Biochemist: What is the target, and where is the binding site?

Structural biologist: It is Immunity protein 50 from Paenibacillaceae. The site spans a short helix, a neighbouring strand and the loops at that strand's ends. Every structure and binding effect we discuss is computed, not measured.

Biochemist: The target sequence, possibly just one domain of the protein, is: MCEMNPYLYGEIIPSTSIGEYRLGIKLNELLNGIDVEYTLKKSRSNTFTHVVDIEGMSFFFDFSTELLIQITVSSGYKGKYKGLIGIGSILIEYKDQISYQLDKEDNDCGLFLPNAPGMWIQTAKWGDDNAPIELISVNKIHKNW

We start from this 63-residue minibinder: PSSELYEVEAEYVDENGNLVTVVAVADKSEEDIRVILPEGVITLNDFISDLPGEWTMTMRKLN

Co-folded model of the target and the binder:
Amino acid sequence: MCEMNPYLYGEIIPSTSIGEYRLGIKLNELLNGIDVEYTLKKSRSNTFTHVVDIEGMSFFFDFSTELLIQITVSSGYKGKYKGLIGIGSILIEYKDQISYQLDKEDNDCGLFLPNAPGMWIQTAKWGDDNAPIELISVNKIHKNW
Amino acid sequence: PSSELYEVEAEYVDENGNLVTVVAVADKSEEDIRVILPEGVITLNDFISDLPGEWTMTMRKLN
């Protein structure tokens, strides 16, 4: 457990936020709140105008609204959804507490969480609830701010 | 209000195909981030607006 980086411990809240970082903020609002090393990238994508990366977290800004529309956490992140699952969790161990369905024909992740709209989980093995979670994303579903 | 200093390193390819690296210091306050260049001080937004095409910028806290 790393005690040096408190931003890694924030709660994952679908469609809304991860830790103190709230969907719908502007780029300068995000950058003013980051106090660790980060990388900011701009591409000619028609999906995202900017991406900000810090250790364990990535922030994606919508091309059309220029607001934060997706936050993804990855290796090193310690915070959890409902205090139960996070990076490294084995989803099948929580089957009585977290509703999910396997869908290997889903091109995004092979998993579907019907009670967590605006949250997206990818495990180490496509569509496998017995593989550790590698990515968790929260995103705006309808761009309603 | 307190401020914090950062090293800014930006990288892009210019109109002639040359890889360009810009290194500067930035001063982050509660209100904005300002990049300190030899020719003057500008906001971070103006700094990144002047970068051509696709680019990558790294901000590393100094203090």
């Amino acid at each position: 457990m790393c005690e040096m980086n408190p931003y890694l411990y924030g709660e994952i809240i679908p469609s809304t936020s991860i830790g103190e970082y709230r969907l719908g903020i502007k780029l300068n609002e995000l950058l003013n709140g980051i106090d660790v090393e980060y990388t900011l990238k701009k591409s000619r994508s028609n999906t995202f105008t900017h991406v900000v990366d810090i250790e364990g977290m990535s922030f994606f800004f919508d091309f059309s609204t220029e607001l934060l529309i997706q936050i993804t956490v990855s290796s090193g992140y310690k915070g959890k959804y409902k205090g139960l699952i996070g990076i490294g969790s084995i989803l099948i161990e929580y089957k009585d507490q977290i509703s999910y369905q396997l869908d290997k024909e889903d091109n995004d992740c092979g998993l579907f969480l019907p009670n967590a709209p605006g949250m997206w989980i990818q495990t180490a093995k496509w569509g496998d609830d017995n593989a550790p979670i590698e990515l968790i994303s929260v995103n705006k579903i309808h761009k309603n701010w | 209000p307190s401020s914090e200093l950062y090293e800014v390193e930006a990288e892009y390819v210019d109109e002639n195909g040359n890889l360009v690296t810009v290194v500067a210091v930035a001063d982050k306050s509660e209100e904005d981030i300002r990049v300190i260049l030899p020719e003057g001080v500008i906001t971070l937004n103006d700094f990144i607006s002047d970068l051509p095409g696709e680019w990558t910028m790294t901000m590393r806290k100094l203090n």

How does it sit?

Structural biologist: Its fifth strand pairs with the target's strand: binder Trp55, Met57 and Met59 form backbone hydrogen bonds with target Lys42, Leu40 and Tyr38, respectively. Binder Lys28 and Ile33 meet the target's helix. We compare each mutant with the parent, meaning the best design so far.

Biochemist: What does Asn45→Met do in the binder's helix?

Structural biologist: It is predicted to strengthen binding greatly. Asn45 has no persistent contact with the target, whereas methionine lies against Leu27 and Asn28 of the target's helix. A longer, nonpolar side chain probably covers surface that asparagine leaves unused. This mutant becomes the parent.

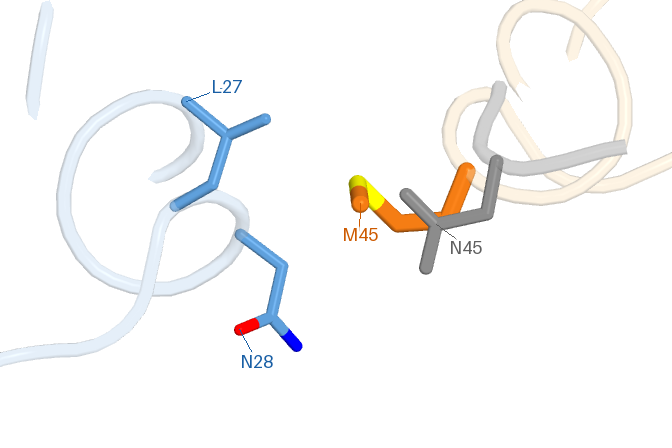
Asn45→Met beside target Leu27 and Asn28, with the old side chain gray, the new one orange and target residues blue. In every panel, a dashed line is a polar contact in that particular model; some don't hold up in repeat predictions, and the text doesn't count them.

Biochemist: And Arg60→Glu, on the pairing strand?

Structural biologist: Predicted affinity is much lower. Both side chains touch target Glu37, but glutamate brings negative charge close to negative charge, so repulsion is the likely cost. Arg60 stays.

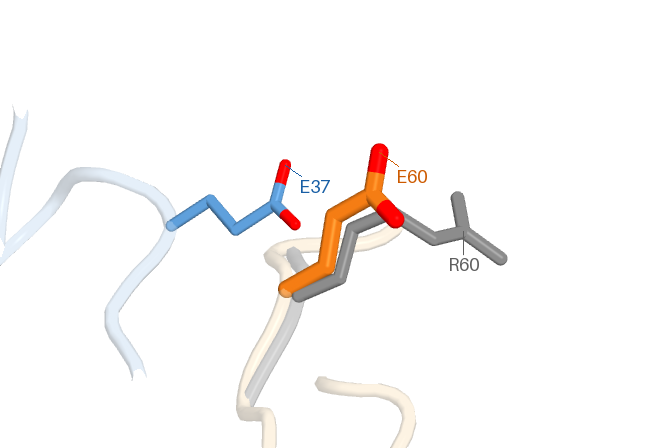
Arg60→Glu beside target Glu37.

Biochemist: What about Met57→Leu, on the same strand?

Structural biologist: This is predicted to strengthen binding, and it joins the parent. Both residues hydrogen-bond to target Leu40 through the backbone and rest against it, so the contacts don't explain the gain. Leucine is less flexible and may give up less freedom on binding.

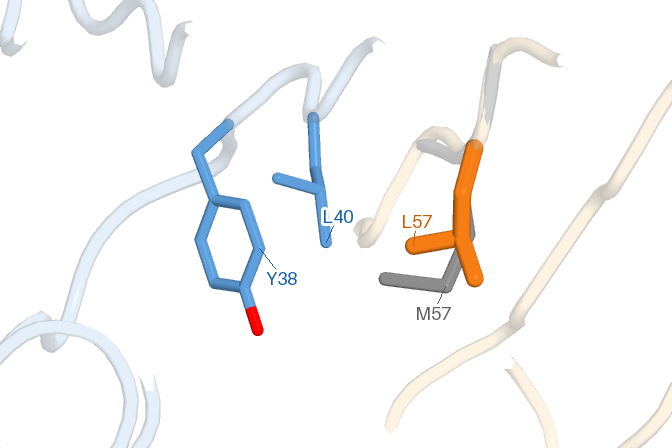
Met57→Leu with target Tyr38 and Leu40.

Biochemist: How does Met59→Trp fare?

Structural biologist: Predicted affinity drops, so we keep methionine. Tryptophan retains the backbone pairing and side-chain contact with target Tyr38. No lost contact accounts for the drop, though a rigid double ring may fit there less comfortably.

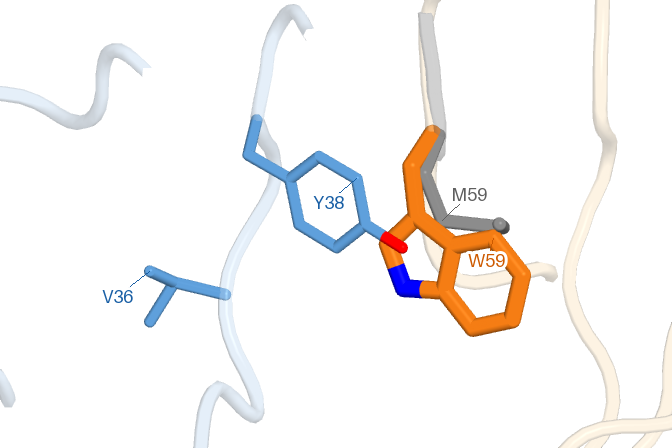
Met59→Trp with target Val36 and Tyr38.

Biochemist: Glu54→Asp, in the loop before that strand?

Structural biologist: Predicted affinity is about the same. Either acid touches target Ser43 and Arg44, hydrogen-bonds to the Arg44 backbone and forms a salt bridge with its side chain. The shorter one apparently reaches well enough, and the parent is unchanged.

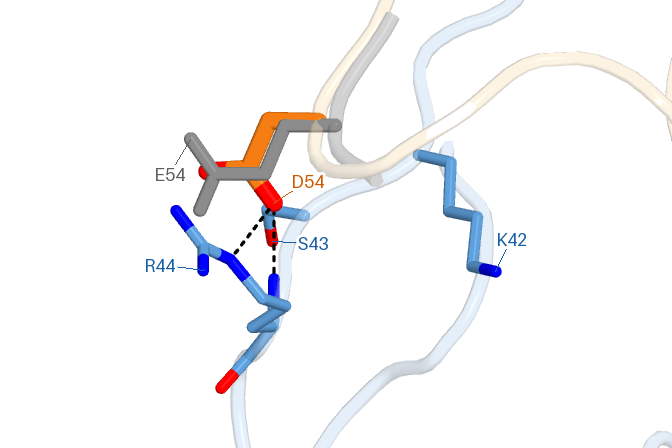
Glu54→Asp with target Lys42, Ser43 and Arg44.

Biochemist: What happens with Leu57→Phe?

Structural biologist: It is predicted to weaken binding sharply. Phenylalanine keeps leucine's interactions with target Leu40 and also reaches Tyr38. Touching more of the target needn't mean fitting better, and the ring may crowd the paired strands.

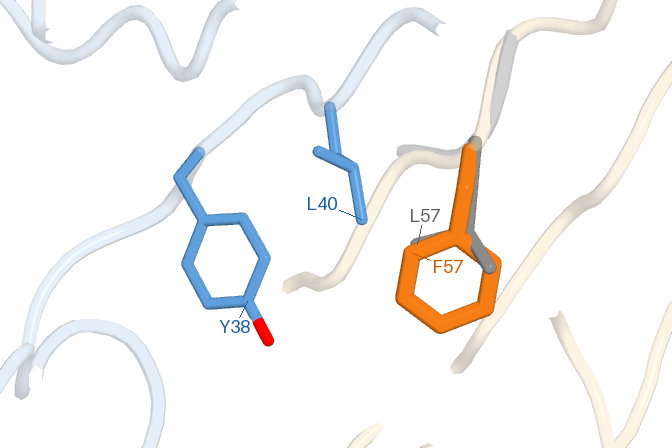
Leu57→Phe with target Tyr38 and Leu40.

Biochemist: And Leu57→Trp?

Structural biologist: Again, predicted affinity is far lower. Where leucine sits against target Leu40, the tryptophan mutant has no reliably placed binding geometry, so I can't describe its contacts. Together with phenylalanine, it suggests limited room for aromatic rings. Leu57 remains.

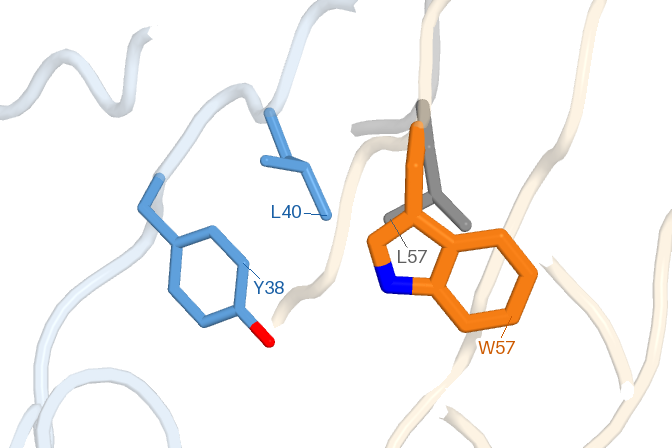
Leu57→Trp near target Tyr38 and Leu40.

Biochemist: Back in the binder's helix, what does Met45→Ile do?

Structural biologist: The mutation is predicted to weaken binding, so Met45 stays. Isoleucine still touches target Leu27 and Asn28, leaving the cause unclear. It branches close to the backbone and may follow that surface less well than methionine's flexible chain.

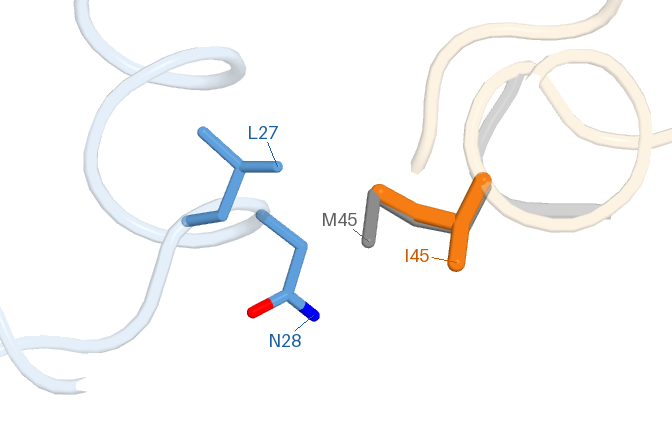
Met45→Ile with target Leu27 and Asn28.

Biochemist: Ile48→Val, one helical turn along?

Structural biologist: Predicted affinity is lower. Isoleucine nestles against target Leu40, while valine, a carbon shorter, only grazes it. That probably loosens the hydrophobic packing, and we retain Ile48.

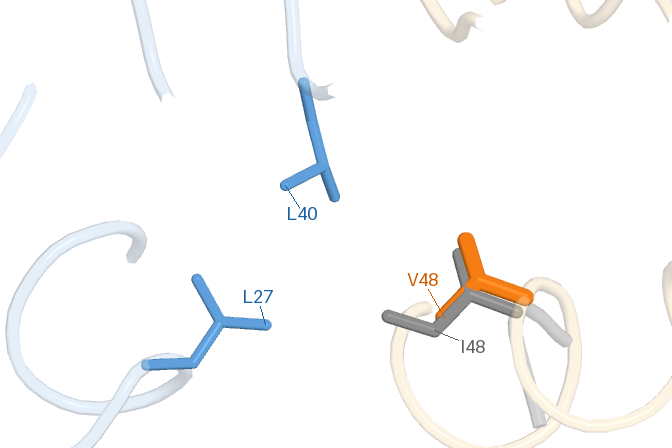
Ile48→Val with target Leu27 and Leu40.

Biochemist: What about Met45→Gln?

Structural biologist: Binding is predicted to be much weaker. Glutamine loses methionine's contact with target Leu27 and merely brushes Asn28. The two side chains are similar in length, so nonpolar character seems to matter as well as reach. The parent stands.

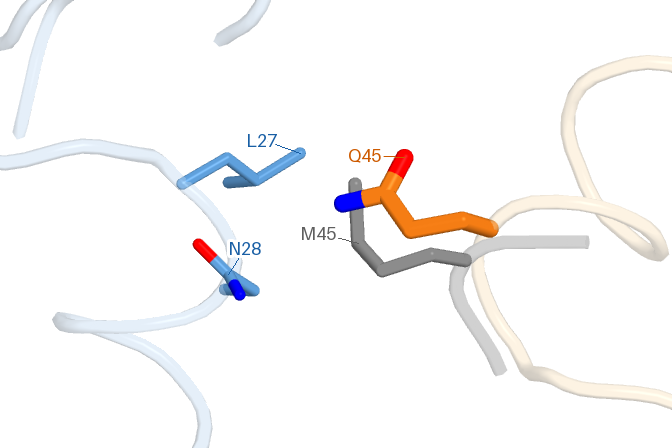
Met45→Gln with target Leu27 and Asn28.

Biochemist: How does Asp32→Glu do, in a binder loop?

Structural biologist: It leaves predicted affinity essentially unchanged. Both acids only skim target Asn32, so the extra length appears to find nothing useful. We stay with aspartate.

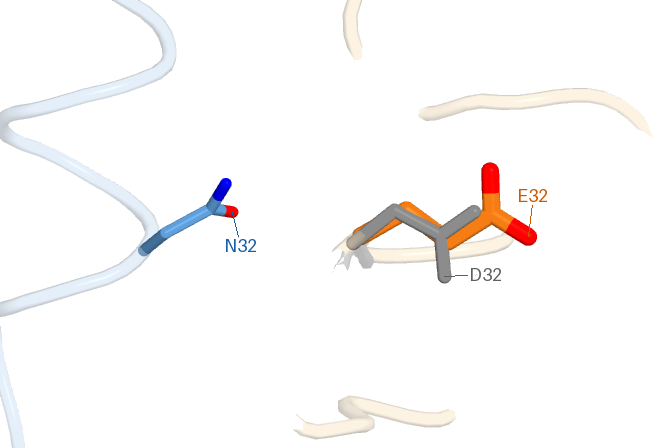
Asp32→Glu near target Asn32.

Biochemist: And Lys61→His, toward the end of the pairing strand?

Structural biologist: There is no appreciable change in predicted binding. Lysine hardly meets target Asp35, while histidine hydrogen-bonds to its backbone. Such a bond may simply replace one with water, for little net gain. Lys61 is kept.

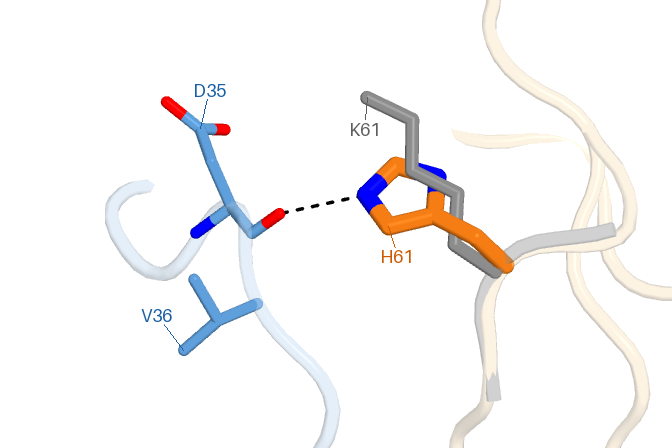
Lys61→His with target Asp35 and Val36.

Biochemist: What does Tyr6→Trp do on the binder's first strand?

Structural biologist: Predicted affinity is higher. Tyrosine makes only glancing contact with target Ile34 and Asp35, but tryptophan settles against Asp35, Val36 and Tyr38. The larger ring plausibly buries more of this partly hydrophobic surface. Trp6 is carried into the new parent.

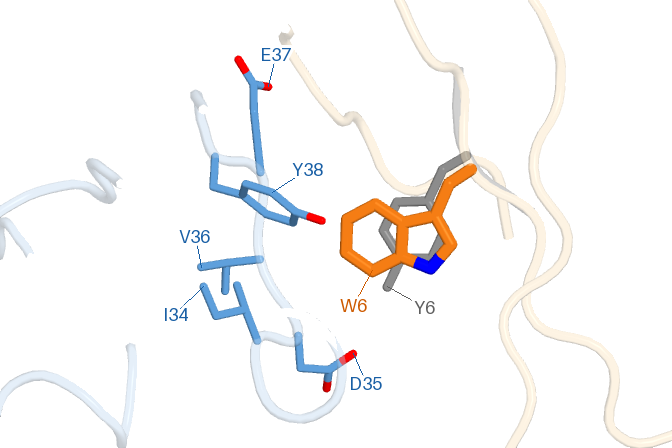
Tyr6→Trp with the target stretch from Ile34 to Tyr38.

Biochemist: Thr56→Val, on the pairing strand?

Structural biologist: Predicted binding holds about level. These similarly shaped residues both lean on target Lys41, suggesting that threonine's hydroxyl contributes little. Thr56 stays.

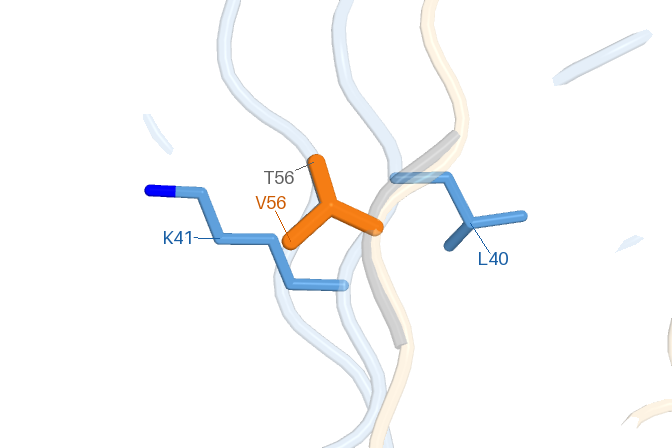
Thr56→Val with target Leu40 and Lys41.

Biochemist: What does Arg60→Glu do in this parent?

Structural biologist: It is predicted to weaken binding here too. Arg60 now forms a salt bridge with target Glu37, and glutamate replaces that attraction with like charges close together. Binder Trp6 also loses its contact with target Tyr38, so the disturbance may spread. We keep arginine.

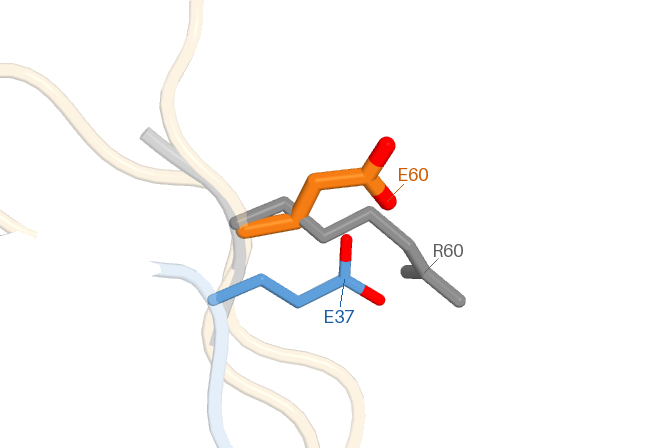
Arg60→Glu next to target Glu37.

Biochemist: How about Glu54→Ile?

Structural biologist: Predicted affinity scarcely moves, and the mutation isn't adopted. Isoleucine still touches target Arg44 but gives up glutamate's contact with Ser43 and its hydrogen bond to the Arg44 backbone. Those interactions seem to be dispensable.

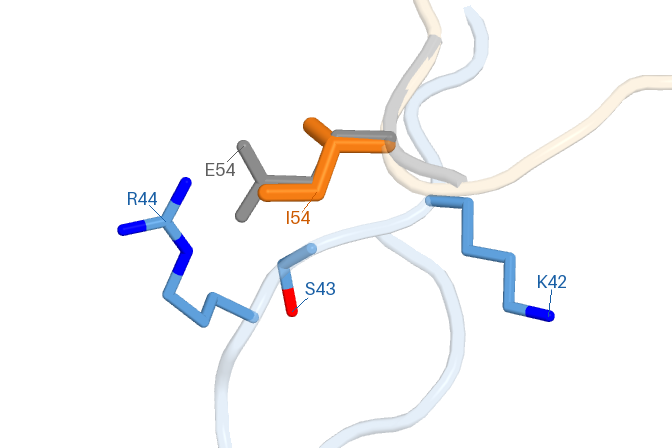
Glu54→Ile with target Lys42, Ser43 and Arg44.

Biochemist: And Glu54→Asp in this parent?

Structural biologist: The effect on predicted binding is negligible. Aspartate keeps the Ser43 contact and the hydrogen bond to target Arg44's backbone. It packs less against Arg44 but forms a salt bridge with it, which glutamate lacks in this parent. Charge pairing seems to earn little here, so Glu54 remains.

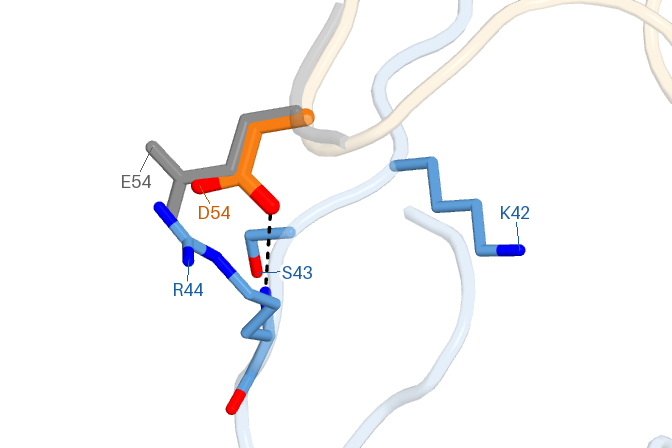
Glu54→Asp alongside target Lys42, Ser43 and Arg44.

Biochemist: What happens with Met59→Arg?

Structural biologist: It is predicted to weaken binding greatly, so we keep Met59. Arginine preserves the pairing and contact with target Tyr38 and adds a hydrogen bond to the Val36 backbone, while binder Trp55 loses contact with target Lys41. Partly burying a charge where methionine sat may cost more than the new bond returns.

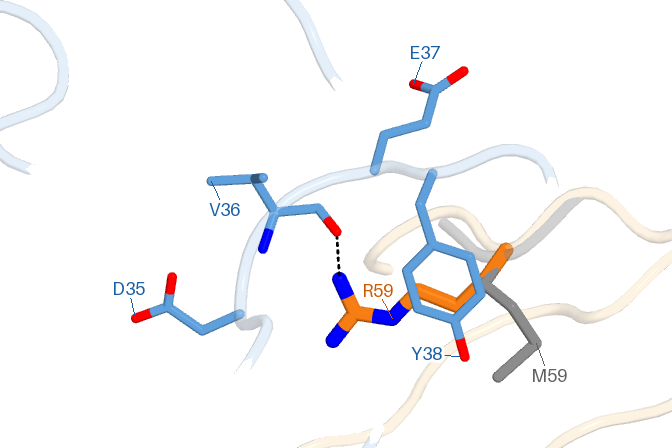
Met59→Arg with target Asp35, Val36, Glu37 and Tyr38.

Biochemist: Which design comes out best overall?

Structural biologist: The one carrying Tyr6→Trp/Asn45→Met/Met57→Leu. Its predicted affinity is far higher than the starting design's, and its interface is modelled with confidence. Its sequence is: PSSELWEVEAEYVDENGNLVTVVAVADKSEEDIRVILPEGVITLMDFISDLPGEWTLTMRKLN

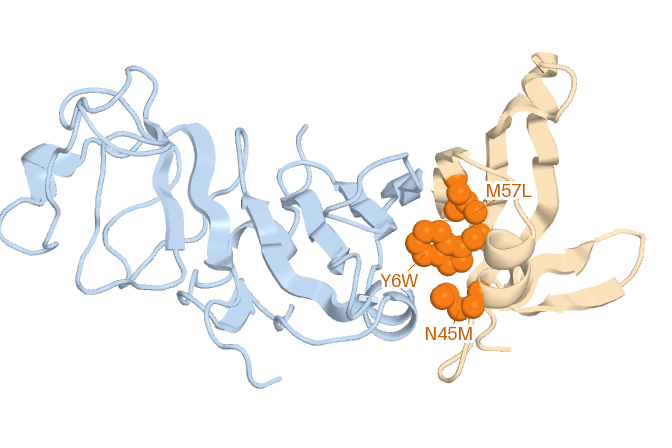
The final complex, with the target pale blue, the binder pale orange and side chains that differ from the start as orange spheres.

Biochemist: So what does this target want from a binder?

Structural biologist: The predictions favor a strand paired with target Tyr38, Leu40 and Lys42, supported by well-fitted hydrophobic side chains. On the binder, that means leucine at 57 and isoleucine at 48 against target Leu40, and methionine at 59 against Tyr38. Methionine at 45 covers target Leu27 and Asn28, tryptophan at 6 covers Asp35, Val36 and Tyr38, and arginine at 60 complements Glu37.

Binder Trp55, Lys28 and Ile33 also sit in the interface, though no mutant tests them. Binder positions 32, 54, 56 and 61 tolerate the substitutions tried, and added hydrogen bonds or salt bridges there bring no clear predicted gain.

The predictions argue against aromatic rings at 57, tryptophan or arginine at 59, a polar amide or isoleucine at 45, shortening Ile48, and a negative charge facing target Glu37.